# Nanobody variants against a phosphotyrosine protein phosphatase domain

The target was a phosphotyrosine protein phosphatase I domain-containing protein from Pseudomonadota, and the binder was a 118-residue nanobody.

Target sequence: MTDSRIYNVLFLCTGNSARSIMAEALMNHWGGGQFRAFSAGSQPTGTVNPFALKQLREARLPTGGYRSKSWDEFAGAGAPVMDFVFTVCDNAANEVCPVWPGQPMTAHWGVEDPAAFLGSEADKDRAFFRAFETLQRRIQLLLSLPIASLDSMALQTQVDEIGKA

Starting nanobody: EVQLVESGGGLVQPGGSLTLSCAASGSTSGIGQMAWYRQAPGKKRELVAGISSSGIANYADSVKGRFTISRDNAKNSVYLQMNSLRAEDTAVYYCAVFLIGSGGKDHWGQGTLVTVSS

The predicted pose of the binder on its target:
């Protein structure tokens, strides 16, 4: 048995247009080849928010390929088995989600909705930057954990604490 | 659709070196991570090394310090420099690409055989 493995991480937000997209991009970046990130929503808007894409470009992250999509794509028997499922908006924490294949570890990493912010374009840019930075900090904290060597209870505790950072 | 073509495999003596290459072509928009996997006879396919589009690399413990992954985003290509090869490195090596937004569908090359023979 090898020590190497790939972790699948699903980020959820109701619309899958902003926070969950940025989290997906951040995990794909910082996680290198060992993590594969996905995102989905309970009520997808169908489009990725332009300010989220702008934030990714400013951070020099790829912007191609992201789409707003239903969490149903990840609940079926043919879907990838997730190791982690994170809700990144407060509304998603209150939603009844599907039973995910493989019983992934779940945690709430809620971030205020930058898309709901009313203000100038510069104000919106700042709101998206703040959400991006919060998600980045949490992702980097997760990656600093010895995930393969922590037992599941200890890992769950650590992952829950990251959601408060 | 994306197509992946590996090259550089072959027969090498213990302690030797090989460089594997993999080029992606076709619908290459949204390429995220690129990776090398290997599968030895009777074993499960395992990650050898992966690399993000910004160049962040991860390695299996068994190859750390001996193998180096790199990529050229302009050519949609990924490389694996394999040094200090051992008999246990004998395997079919597969190039893999993760397409952003794919719903988890991985794209794989046909594989290239590396044989380390004492």
């Amino acid at each position: 048995m090898t020590d190497s493995r790939i972790y699948n991480v699903l980020f959820l937000c109701t619309g899958n247009s902003a926070r969950s997209i940025m989290a997906e991009a951040l995990m794909n970046h910082w996680g290198g080849g060992q993590f594969r990130a996905f995102s989905a929503g309970s009520q997808p808007t169908g489009t990725v928010n332009p300010f989220a894409l702008k934030q990714l470009r400013e951070a020099r992250l790829p912007t191609g390929g992201y789409r707003s999509k239903s969490w149903d794509e990840f609940a079926g028997a043919g879907a990838p088995v997730m190791d982690f499922v994170f809700t990144v908006c407060d509304n998603a924490a209150n939603e009844v989600c599907p039973v995910w294949p493989g019983q992934p570890m779940t945690a709430h990493w809620g971030v205020e909705d930058p898309a709901a912010f009313l203000g100038s374009e510069a104000d919106k840019d700042r709101a998206f930057f703040r959400a991006f930075e919060t998600l980045q900090r949490r992702i980097q904290l997760l990656l600093s954990l010895p995930i393969a060597s922590l037992d599941s209870m200890a890992l769950q505790t650590q992952v829950d604490e990251i959601g408060k950072a | 659709e994306v197509q992946l073509v590996e090259s550089g495999g072959g027969l090498v003596q213990p302690g030797g070196s090989l460089t594997l290459s993999c080029a992606a072509s076709g619908s290459t928009s949204g390429i995220g991570q690129m990776a090398w996997y290997r599968q030895a006879p009777g074993k499960k396919r395992e990650l050898v090394a992966g690399i993000s589009s910004s160049g962040i690399a991860n390695y299996a413990d068994s190859v750390k310090g001996r193998f180096t992954i790199s990529r050229d985003n302009a050519k949609n290509s990924v490389y694996l420099q394999m040094n200090s090869l051992r008999a246990e490195d004998t395997a079919v090596y597969y190039c893999a690409v993760f397409l952003i937004g794919s719903g988890g569908k991985d794209h794989w090359g046909q594989g290239t055989l590396v044989t380390v023979s004492s």

The target site spanned the N-terminal loop around Ile6, helix residues Asn28 and His29, the Gly32–Gln34 loop, the Phe35–Phe38 strand and neighbouring loops. Numbering is sequential along each chain, not by an antibody scheme.

All structures and binding effects here were computed, not measured. Each mutant was made from the baseline, the best design so far, and compared with it.

## 1. L99S

Effect of L99S on predicted target engagement: greatly reduced. Leu99 in CDR3 had no steady target contact, yet the mutant could not be placed reliably. Contacts did not explain the loss.

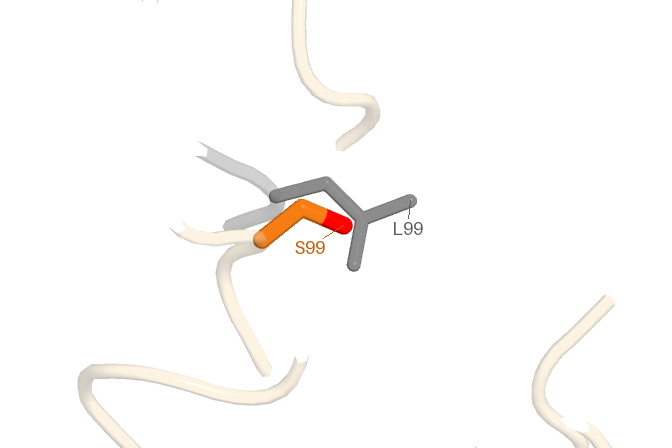
L99S, with the old side chain gray and the new one orange; target residues, blue in close-ups, were too distant to draw. Here and below, any dashes link polar atoms that lie close in one sampled model; the text goes by what most predictions agree on, which may be fewer bonds.

## 2. S53V, G101K, G103I

Looked at S53V, G101K and G103I. Predicted call: much weaker binding. Ser53 (CDR2) and Gly103 (CDR3) had only grazed the target, while Gly101 (CDR3) made a backbone hydrogen bond to target Arg67. No dependable pose emerged; larger side chains may have crowded CDR3.

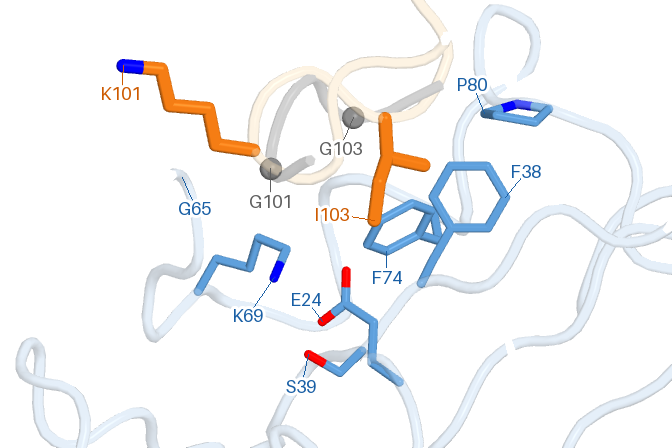
G103I and G101K overlaid on the baseline pose, near target Phe38, Gly65, Phe74 and Pro80.

## 3. G30E, N58T, D106Y

The combination of G30E, N58T and D106Y was worth a look, because it severely impaired predicted binding. Gly30 (CDR1) had skimmed the target, Asn58 (CDR2) had hydrogen-bonded to target Gly33, and Asp106 (CDR3) had formed a salt bridge with target Arg36. Tyrosine cannot supply that charge, but the pose was uncertain and no change was isolated.

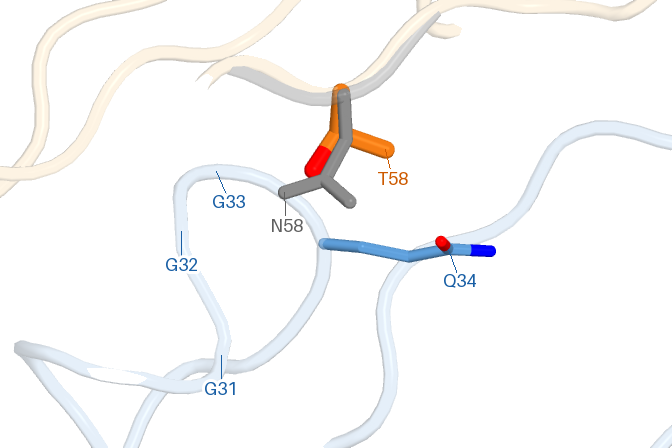
N58T overlaid on the baseline pose, beside target Gly31 to Gln34.

## 4. S52N, L99S

Effect of S52N with L99S on modelled engagement: far below the baseline. Ser52 in CDR2 had hydrogen-bonded to the backbone of target His29. The mutant had no reliable pose, but neither had L99S alone, so this said little about Asn52.

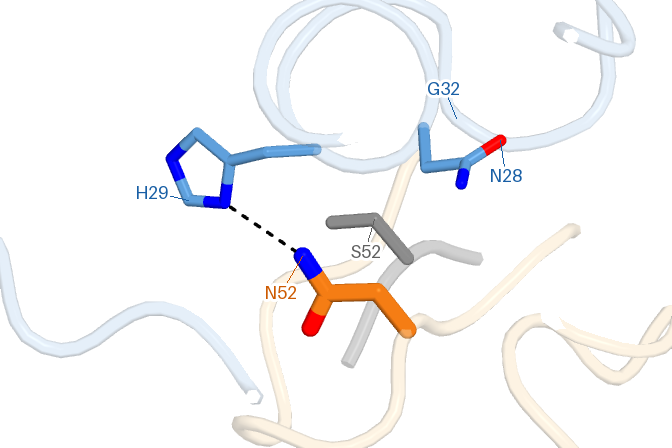
S52N beside target Asn28, His29 and Gly32.

## 5. Q33L, S52N

Looked at Q33L and S52N. Predicted call: much stronger binding, and a new baseline. In CDR1, Gln33 had hydrogen-bonded to target Asn28, Gly32 and Phe35; Leu33 instead rested against target Ile6 and Gly33. Asn52 kept the bond to target His29 and also reached the Asn28 backbone, while binder Ile56 gained a backbone bond with target Gly33.

The longer amide may have taken over polar duties while leucine supplied hydrophobic packing, though neither change could be credited alone.

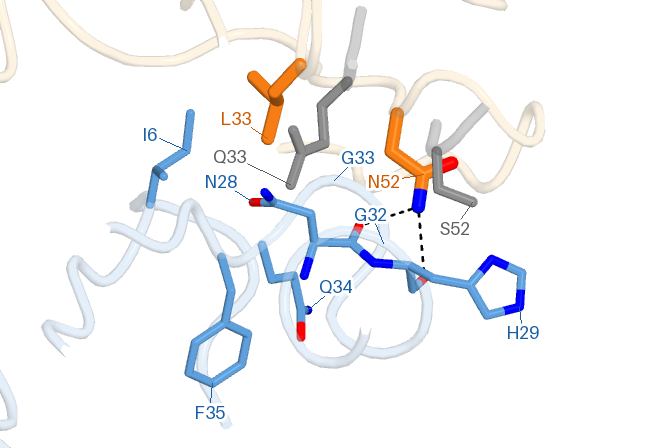
Q33L and S52N with target Ile6, Asn28, His29 and Gly33.

## 6. L99S

L99S was worth another look, because it sharply impaired predicted binding on this baseline too. Neither residue held a steady target contact, suggesting an indirect effect, perhaps on CDR3 shape.

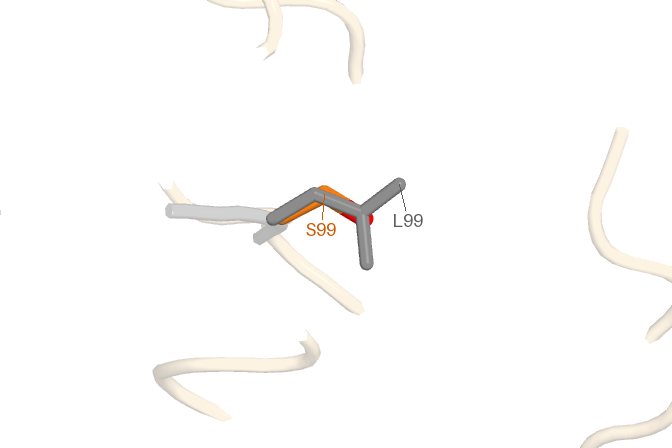
L99S, with no target residue near enough to draw.

## 7. G101S

Effect of G101S on computed engagement: reduced. Ser101 kept the backbone bond to target Arg67 and added packing against target Gly65, so lost contacts were not the explanation. The loop may have needed glycine's backbone freedom.

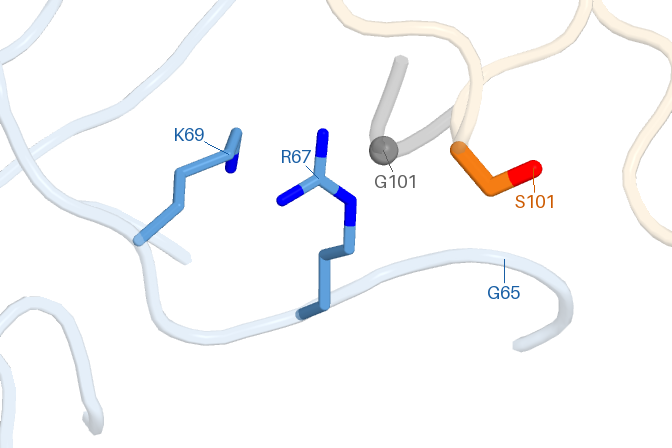
G101S with target Gly65, Arg67 and Lys69.

## 8. I56G

Looked at I56G. Predicted call: enhanced binding, so it was carried forward. This CDR2 position gave up packing against target Gly32 but kept its backbone bond with target Gly33. Binder Asn58 gained hydrogen bonds to the backbones of target Arg5 and Gly33. Removing the branched side chain probably let CDR2 settle against the target.

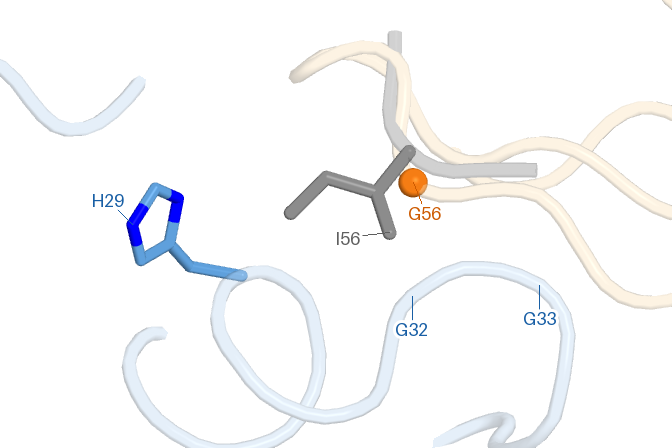
I56G with target His29, Gly32 and Gly33.

## 9. L33T, G56S

L33T with G56S deserved attention, because it greatly weakened predicted binding. The smaller, more polar Thr33 lost the packing against target Ile6, and Ser56 lost the backbone bond with target Gly33. Binder Asn52 and Asn58 also shed hydrogen bonds. Either change could have loosened this patch.

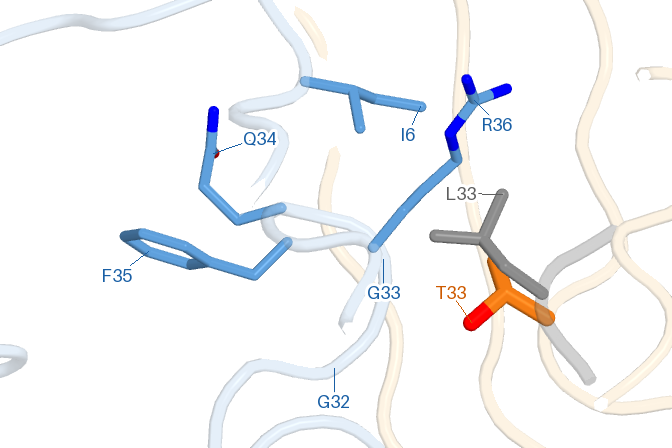
L33T with target Ile6 and Gly32 to Arg36.

## 10. L99S

Effect of L99S on predicted engagement: reduced relative to the Gly56 baseline. Position 99 again made no lasting target contact, leaving the drop unexplained.

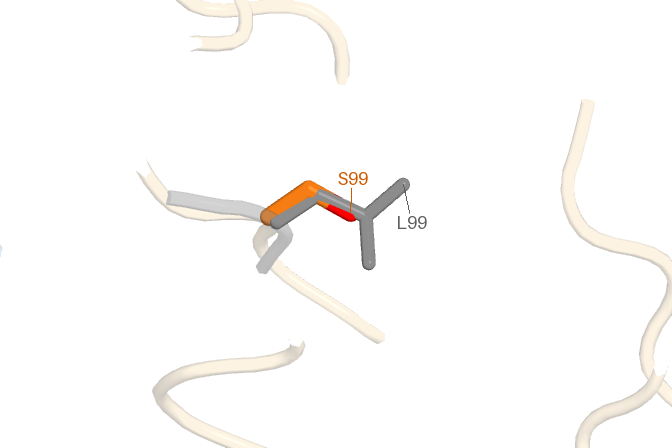
L99S, with no target residue within drawing distance.

## 11. G56I, F98L, G101A

Looked at G56I, F98L and G101A. Predicted call: much weaker binding, without a trustworthy pose. Gly56 and Gly101 had made backbone bonds to the target, and Phe98 in CDR3 had lain against target Arg36. Restoring Ile56 undid an earlier gain, but each change's share was unknown.

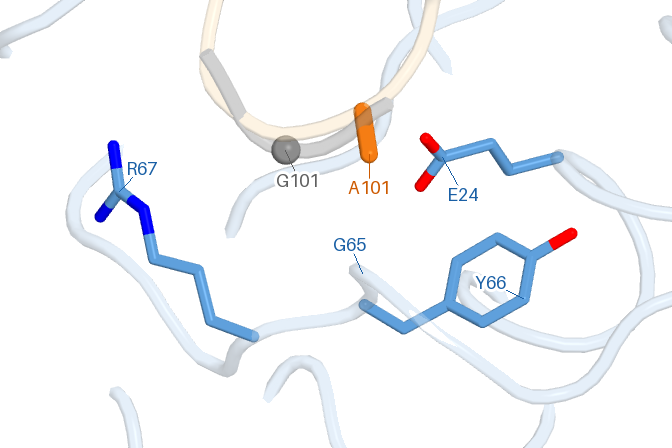
G101A with target Glu24, Gly65, Tyr66 and Arg67.

## 12. F98L

F98L alone was worth a look, because it badly impaired modelled binding. Leu98 still touched target Arg36 and even reached target Phe38, while binder Asp61 came near the like-charged target Asp3. A flat aromatic ring may suit arginine better than leucine does, through cation–π attraction.

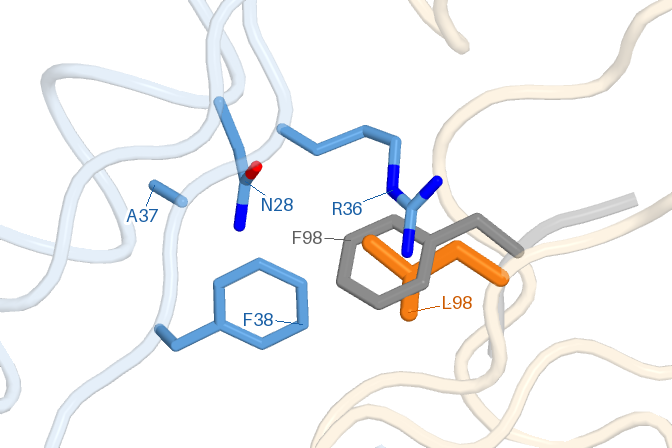
F98L with target Asn28, Arg36, Ala37 and Phe38.

## 13. Y59K

Effect of Y59K on predicted engagement: comparable to the baseline, which was retained. Both side chains at this CDR2 position only brushed the target's N-terminal loop. Binder Asn58 lost its bond to target Gly33 without evident cost.

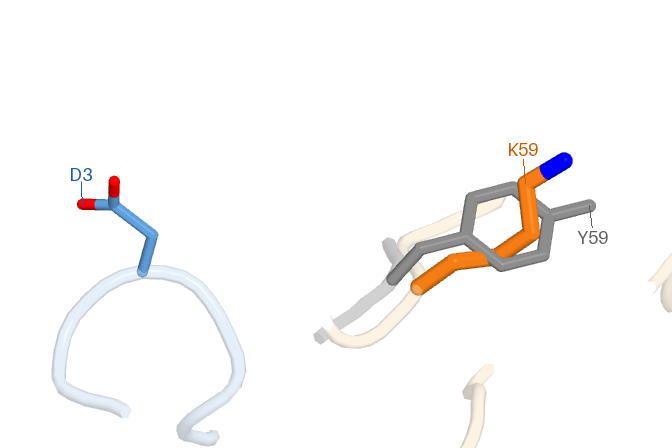
Y59K near target Asp3.

## 14. G30L, L33S

Looked at G30L and L33S. Predicted call: greatly reduced binding, with no settled pose. Gly30 had made only glancing contact, whereas Leu33 had leaned on target Ile6 and Gly33. Serine probably could not replace that packing, although bulk at position 30 might also have hurt.

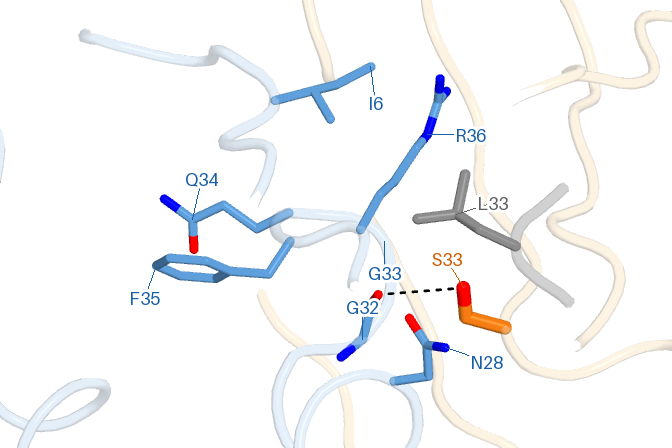
L33S with target Ile6, Asn28 and Gly32 to Arg36.

## 15. G101R

G101R merited a look, because it strongly impaired computed binding. Gly101 had bonded through its backbone to target Arg67, and the mutant could not be positioned with confidence. Lost flexibility, added bulk or positive charge near Arg67 could each have contributed.

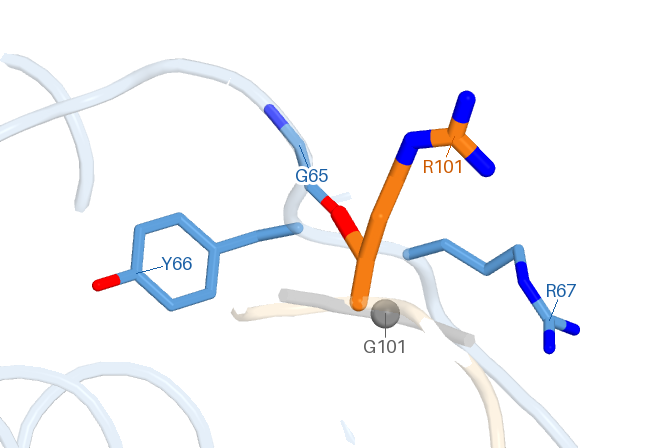
G101R with target Gly65, Tyr66 and Arg67.

## 16. L33I, L99S, K105Y

Effect of L33I, L99S and K105Y on predicted engagement: improved, and all three were kept. The pose shifted. Ile33 retained target Ile6 and Gly33 and added Phe35 and Arg36. In CDR3, Ser99 and Tyr105 replaced residues without steady contacts, and each made a backbone hydrogen bond to target Arg36. The tyrosine also lay against target Phe38, Ala79 and Pro80, while binder Ile100 left target Gly65 and Tyr66.

L99S had always hurt alone, so its partners may have accommodated it or simply outweighed its cost.

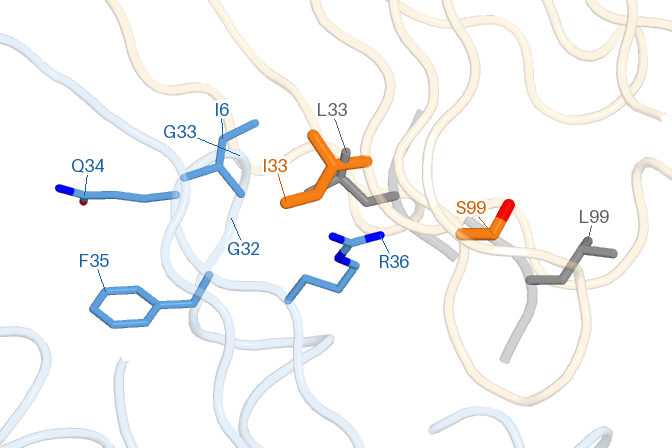
L33I and L99S with target Ile6 and Gly32 to Arg36.

## What the predictions favor

Mutant 16 was the best overall, with a confidently modelled interface and far better predicted binding than the start. It carried Q33I, S52N, I56G, L99S and K105Y.

Final nanobody: EVQLVESGGGLVQPGGSLTLSCAASGSTSGIGIMAWYRQAPGKKRELVAGINSSGGANYADSVKGRFTISRDNAKNSVYLQMNSLRAEDTAVYYCAVFSIGSGGYDHWGQGTLVTVSS

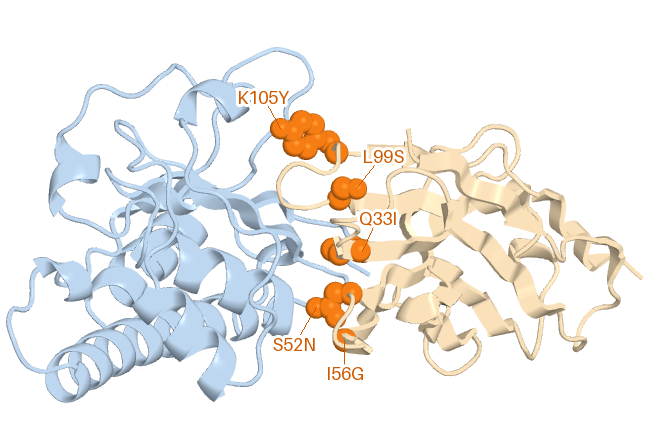
The final complex, with the target pale blue, the binder pale orange and side chains that differ from the start as orange spheres.

The predictions favored a hydrophobic leucine or isoleucine at binder position 33, against target Ile6. The target's exposed backbone from Asn28 to Gln34 suited hydrogen bonds from binder Asn52 and Asn58, with glycine at 56 pairing backbone to backbone. Target Arg36 anchored CDR3, taking an aromatic ring from Phe98, a negative charge from Asp106 and backbone bonds from positions 99 and 105. The Tyr105 ring covered the adjoining nonpolar patch.

The predictions disfavored leucine at 98, replacing Gly101, and introducing Ser99 alone. Small polar residues at 33 and removal of the Asp106 charge also fared poorly, though these were only tested alongside other changes.